# Shaping a minibinder against a DUF4760 protein

A phenylalanine projected from one helix of the target, with binder residues gathered around its ring. The site also held a pair of tryptophans, further aromatic rings and several acidic side chains. The target was a DUF4760 domain-containing protein from an unclassified Pseudodesulfovibrio, and the binder was a three-helix minibinder of 69 residues.

Target sequence: MDFDLTQVSLTSIITVVGSTGVLSALCTHLFGMFRDWLEDRTKRARRASYAALRLAVQLETYAIECARRIEEVKTSLASNGYYGKLHGRLPKIPPYPDEIDWKSLEPSLVDEVLSFPNQLLVSNDITTFVAEDHFPDDTELATAECLLHCGYRGVQAWKIATELRKRYGLKSRNVLSDSWNMLQCLEVEEAKYHDQQRIWREWKDKNFAAPDK

Starting binder: KKKKLKKELKILDRFAAYAIADALNGGSDEFKDYFKAIIKSVDKLKKYDKELTDKLIKKIKKFFKKYKK

Modelled complex:
């Protein structure tokens, strides 16, 4: 007789239906929680990406302005002043936008971005000292120092912008392949900056090293 | 000879600027020693051109007094 199988089958059906209802309600709740979590995470990521993009563009613009200043000086020197312009200072960086969501950004990147303007001040102080009371018939030293800092700070700005783009999933920006090679222009002067810093360190080590201690 | 002297004085001028930057960035006690050594090195070159070396020494001492305060 099929009554025992039917009765067991009905009990199994009721048990399965009851368990399916509980599992369906649990799955619906977990999907809701997961969906809410994804939406919040997506909103936070969009705020961070927007802040990173705005900062990256500003720093990239600064790097381009540094390269333009290097080119203007080199053009002036090559044309005996007919073209281009001599510069004794780095380009100014505009204040960062007030509405930047700094809290959405990684603290180490925020530190690099916020410290950058102060580091520009140090570079300008160095170039100002070199320019003051220099050799009267030779402005080459002040001009050369300015170029070194333009290269160094331009590459620094470009690297911070690149890291901002990389960290927050923004499209990488290549130096324009067919235009003036801005990054190479900066890197030539950056290499001279590093060489000058090495000479300074070696001179300090030679004159103030304490080998006995 | 005159080109060599200008080159060496330019190097020492840059070193003075870097010593000032070190003082501004950390206020190192070594700042005073750097200036003294740079002035000493410039003074060794005065036999080749006293006017240029004296001018550079005056520039360095002016900034040293500024930071001594």

All structures were generated by a model, and all effects on binding were predicted from them, not measured. Each mutant was compared with the parent, the best design up to that point. Mutations always refer to the binder.

## Around the target's F129

A16->D was assessed, and the mutant was predicted to underperform the parent by a wide margin. A16, on helix 1, had rested against the target's F129, whereas the aspartate version could not be placed reliably on the target. There was probably too little room beside the ring for a larger side chain, let alone a charged one.

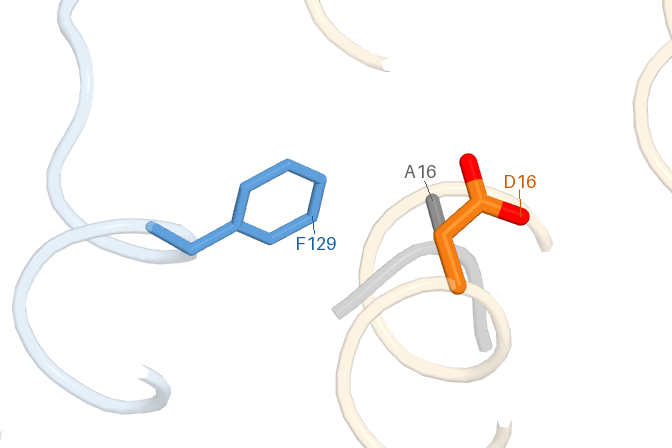
A16->D beside the target's F129, with the old side chain in gray, the new one in orange and target residues in blue. Only one of the repeated predictions is pictured each time, with dashes for its possible hydrogen bonds; the discussion ignores those that don't recur across predictions.

I60->A gave a predicted loss of affinity. Both residues, on helix 3, only grazed the target's F129, but the binder's A17 lost its packing on target I126, and Y18 its packing on target E145. The isoleucine may have supported the helical bundle and so held helix 1 in position.

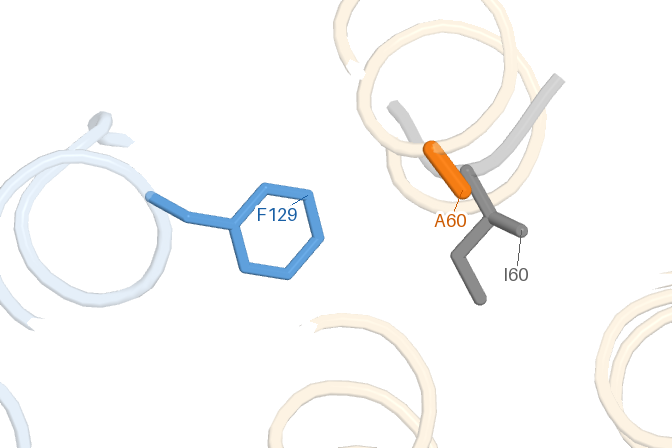
I60->A near the target's F129.

## Along helix 1

The joint effect of K2->S, K10->E and L24->K on predicted binding was strongly detrimental. In the parent, K2 had no lasting contact, K10 formed a salt bridge with the target's D138 and lay against L141, and L24 brushed target D125. The mutant had no dependable binding mode. Turning the partner of D138 into an acid was a plausible cause, but no mutation was tested alone.

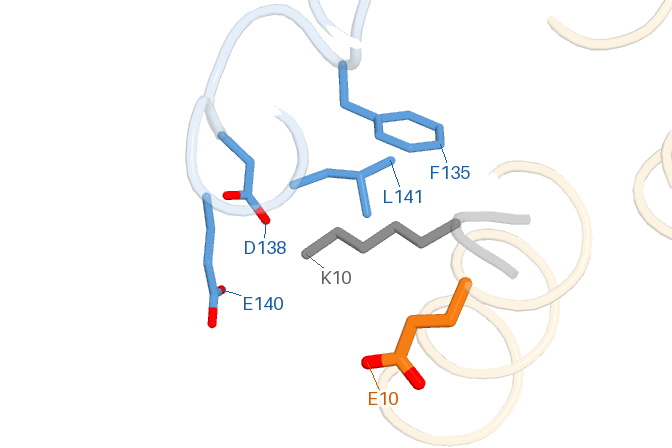
K10->E, with the mutant laid onto the parent's pose, near the target's F135, D138, E140 and L141.

A16->E, A19->L and L24->F were assessed together, and the modelled binder fell far short of the parent. The two alanines had packed on the target's F129 and W200 respectively, while L24 just reached D125. No convincing complex emerged. All three side chains grew, so crowding was a reasonable suspicion, though its source could not be singled out.

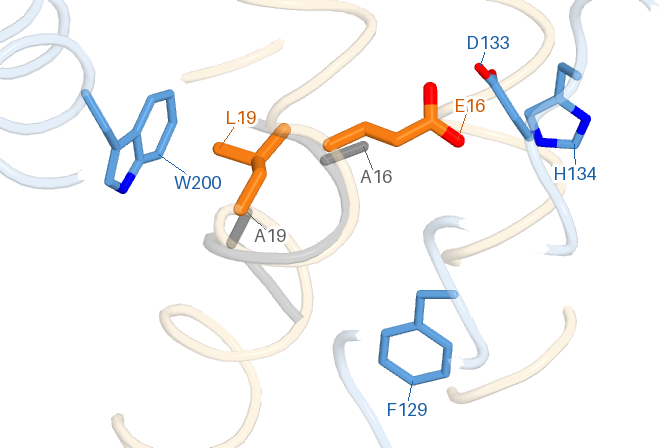
A19->L and A16->E among the target's F129, D133, H134 and W200.

A16->V brought a large predicted loss of affinity. The alanine's contact with the target's F129 again gave way to an uncertain placement of the whole binder. Valine is uncharged, so charge could not explain every result here. Size was the likelier common cause, and valine's branched side chain also suits a helix less well.

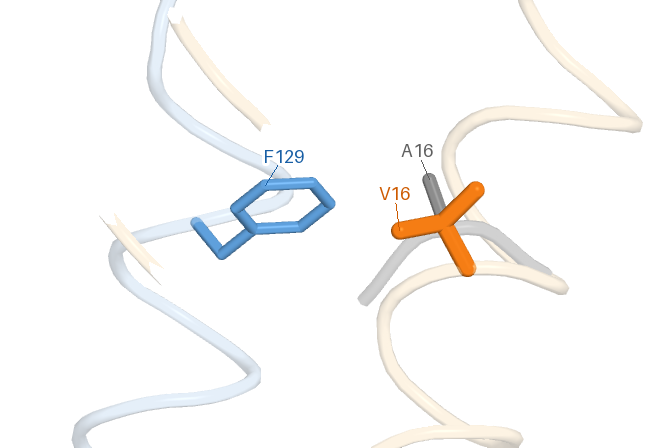
A16->V against the target's F129.

## The flanks of the interface

The effect of A37->P on computed binding was detrimental. This helix 2 position packed on the target's W203 and F208 with either residue. Elsewhere, binder R14 lost its hydrogen bond and packing with target Q196, and A17 left I126. The binder's K6, D13 and Y18 picked up target F135, H134 and Q197 respectively. Proline lacks the backbone NH that a helix needs, and may have shifted the bundle.

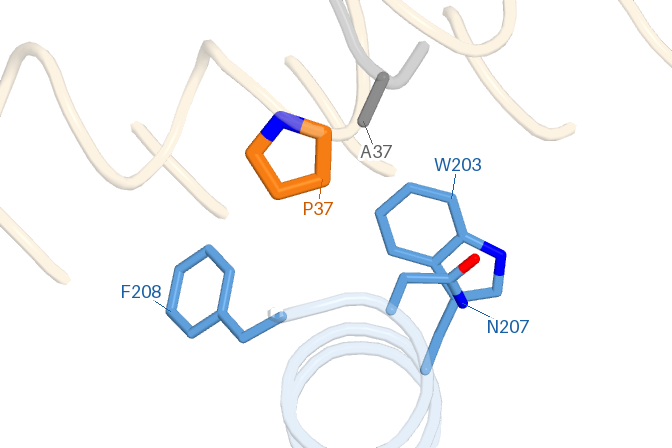
A37->P beside the target's W203, N207 and F208.

With N25->Q, the binder was predicted to perform about like the parent, which was retained. N25, on helix 1, skimmed the target's V122, and glutamine also just reached R153. Binder K6 gained target F135, D13 and L56 gained H134, and A17 lost I126. Exchanging one amide for another at the rim apparently mattered little.

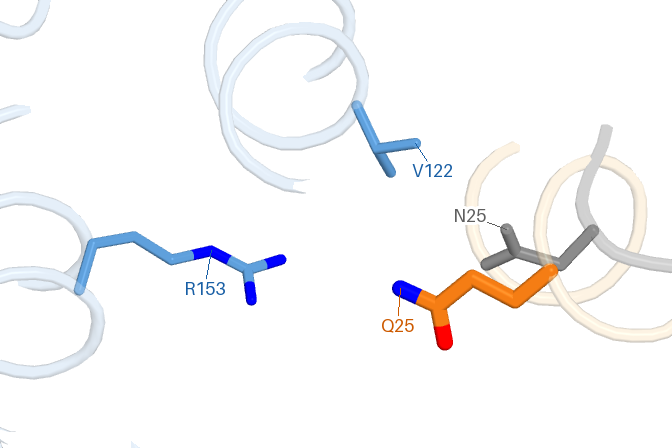
N25->Q near the target's V122 and R153.

L9->P led to a steep drop in predicted affinity. Proline still packed on the target's F135, as leucine had, but further along helix 1, Y18 lost its packing on target I126 and E145, and I20 left F129. New contacts, from binder D13 to F129, Y18 to Q197 and K66 to D125, did not compensate. A distorted helix probably displaced the central residues, showing how a mutation can keep its own contact and disturb others.

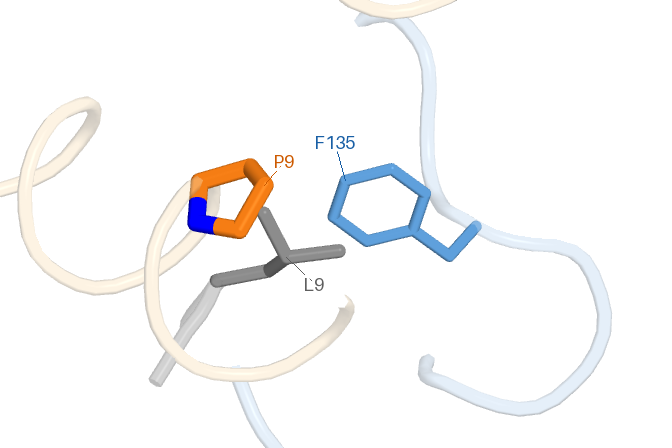
L9->P next to the target's F135.

## The target's E132 loop and tryptophan face

The predicted effect of K59->Y on binding was unfavorable. K59, on helix 3, had packed on the target's F129 and E132 and hydrogen-bonded to their backbones. Tyrosine lay against target H134 instead, and binder D13 gained a hydrogen bond to that histidine. The binder also lost A16's packing on F129 and K62's salt bridge to E132. A rigid ring seemed unable to replace a flexible chain whose amine could reach backbone oxygens.

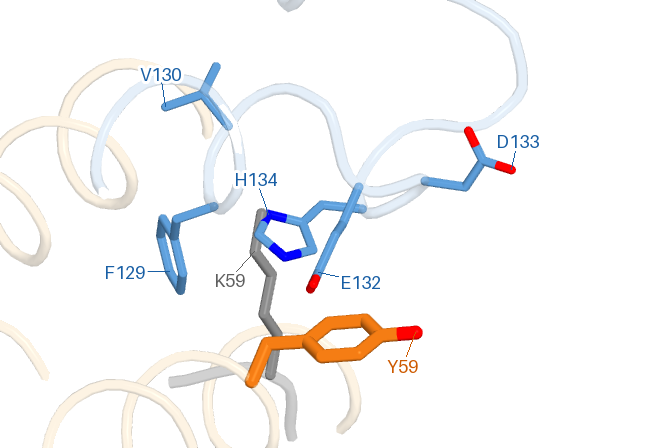
K59->Y among the target's F129, V130, E132, D133 and H134.

D22->E was assessed, and the mutant was predicted to outperform the parent. D22, on helix 1, had formed a salt bridge with the target's K204. Glutamate kept it while also packing on target W200 and hydrogen-bonding to it. The extra methylene presumably let one side chain reach both partners, and glutamate is also more at home in a helix. This mutant became the parent.

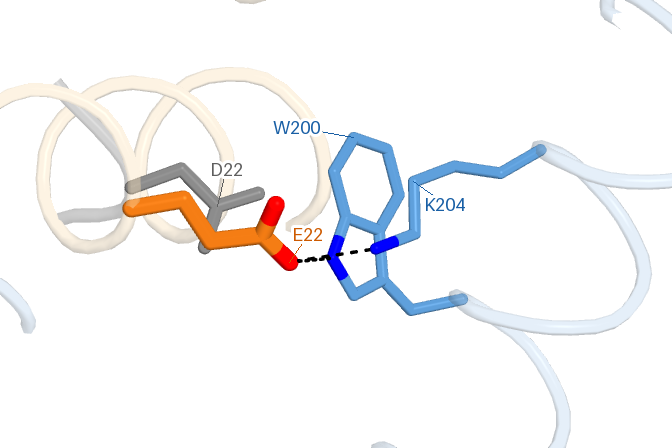
D22->E with the target's W200 and K204.

D13->K, L52->Q and F63->D together lowered predicted affinity. On helix 1, D13 had packed on the target's L141. Lysine instead packed on V130, hydrogen-bonded to the backbones of V130 and E132, and paired with D138. On helix 3, Q52 kept leucine's contact with target F135. F63 had packed on F129 and E132, whereas D63 put a negative charge close to E132, whose salt bridge passed from binder K62 to K59. Repulsion may have outweighed the lysine's gains, but the three effects could not be separated.

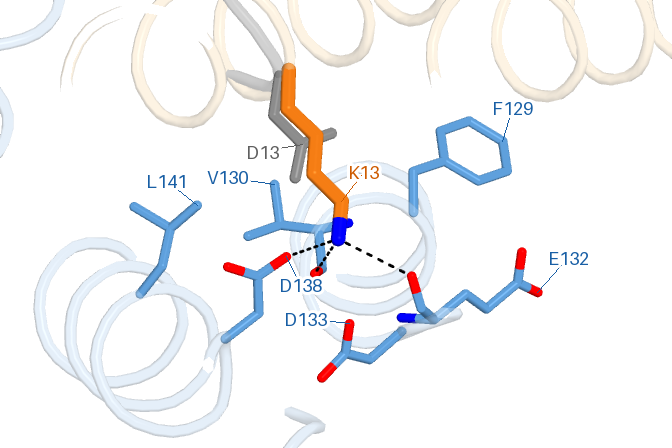
D13->K among the target's F129, V130, E132, D133, D138 and L141.

## The surface from V122 to E132

The effect of A21->G on modelled binding was favorable, and the mutation was carried forward with E22. A21, on helix 1, had packed on the target's I126, while glycine made only glancing contact with V122 and I126. The contacts did not explain the gain. Removing the methyl group might have let the helices settle together, although glycine usually costs helical stability.

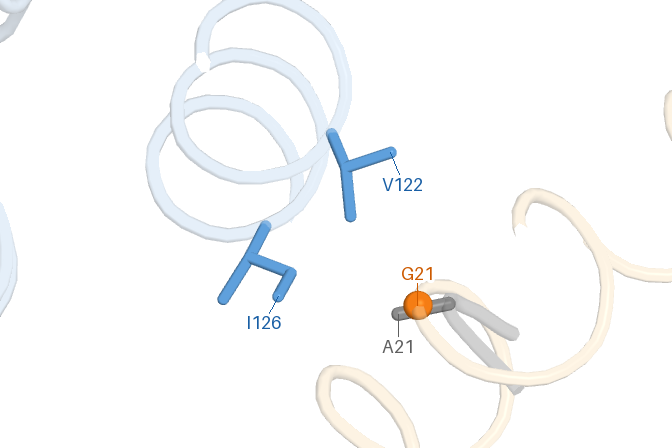
A21->G facing the target's V122 and I126.

K1->M, S41->E and F63->N together gave a predicted gain in affinity, and all three entered the parent. Position 1 made no steady contact in either form. On helix 2, S41 had none either, and E41 only brushed the target's W203. N63 kept the packing on target F129 and replaced phenylalanine's packing on E132 with a hydrogen bond. A neutral amide can donate to a carboxylate that aspartate would repel, which made N63 a plausible contributor, though it was never isolated.

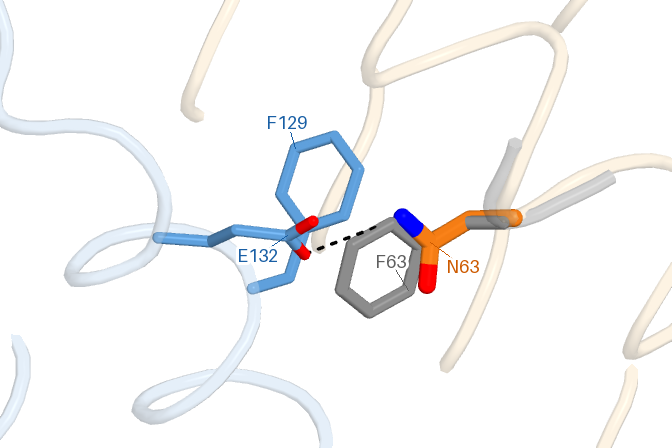
F63->N beside the target's F129 and E132.

## Along helix 2

K47->P was assessed, and the binder was predicted to roughly match the parent, so the mutation was not kept. Neither residue had a steady contact with the target. Unlike positions 9 and 37, this one lay away from the interface, which may explain why proline was tolerated.

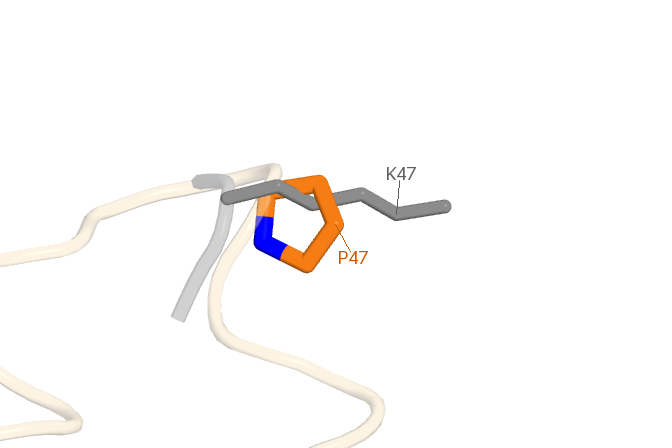
K47->P, with no target residue close enough to be drawn.

E30->M left predicted affinity about level, and the parent stood. E30 had no persistent partner, while methionine packed on the target's F208. Since the binder's D33, Y34 and A37 already touched that ring, further cover may have had little to add.

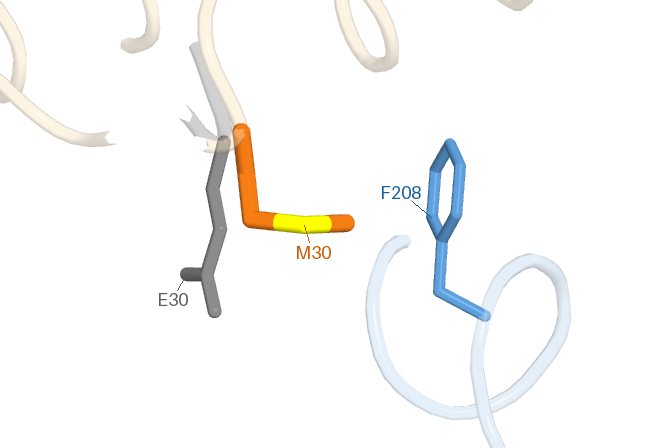
E30->M near the target's F208.

## What the target wanted from a binder

The best design carried K1->M, A21->G, D22->E, S41->E and F63->N. It was predicted to bind far better than the starting binder, and its interface was modelled with confidence.

Final binder: MKKKLKKELKILDRFAAYAIGEALNGGSDEFKDYFKAIIKEVDKLKKYDKELTDKLIKKIKKNFKKYKK

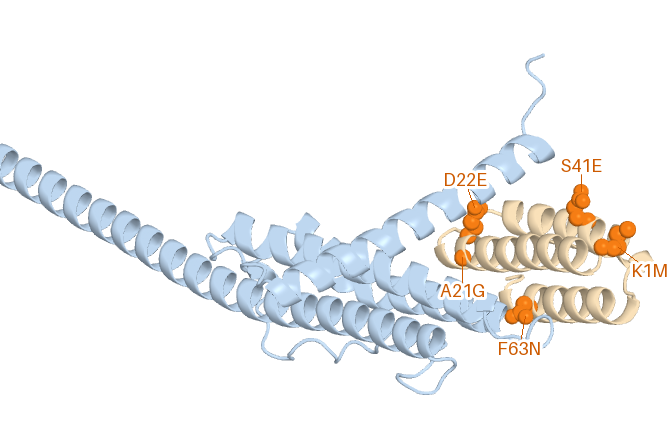
The final complex, with the target in pale blue, the binder in pale orange and the side chains that differ from the start as orange spheres.

The predictions favored an intact helix 1 with small residues facing the target's F129 and I126: alanine at binder position 16 and glycine at 21. A17 and I20 also lay against F129. The binder's F15, Y18, A19, Y34, A37 and I38 covered the target's W200 and W203 between them, and L9 and L52 met F135. Many of these were never varied alone, so their roles rested on the modelled contacts.

Around this core, the favored designs matched the target's charges. Binder K6 and K10 paired with D138, R14 with E145, and K62 with E132. Glutamate was preferred at 22, where it reached both W200 and K204, and lysine at 59, where it reached the target's backbone. Asparagine at 63 suited E132, though the evidence came from a combined mutant.

The predictions argued against larger side chains at 16, proline at 9 or 37, alanine at 60 and tyrosine at 59. Less certainly, they also disfavored placing acids opposite the target's D138 or E132.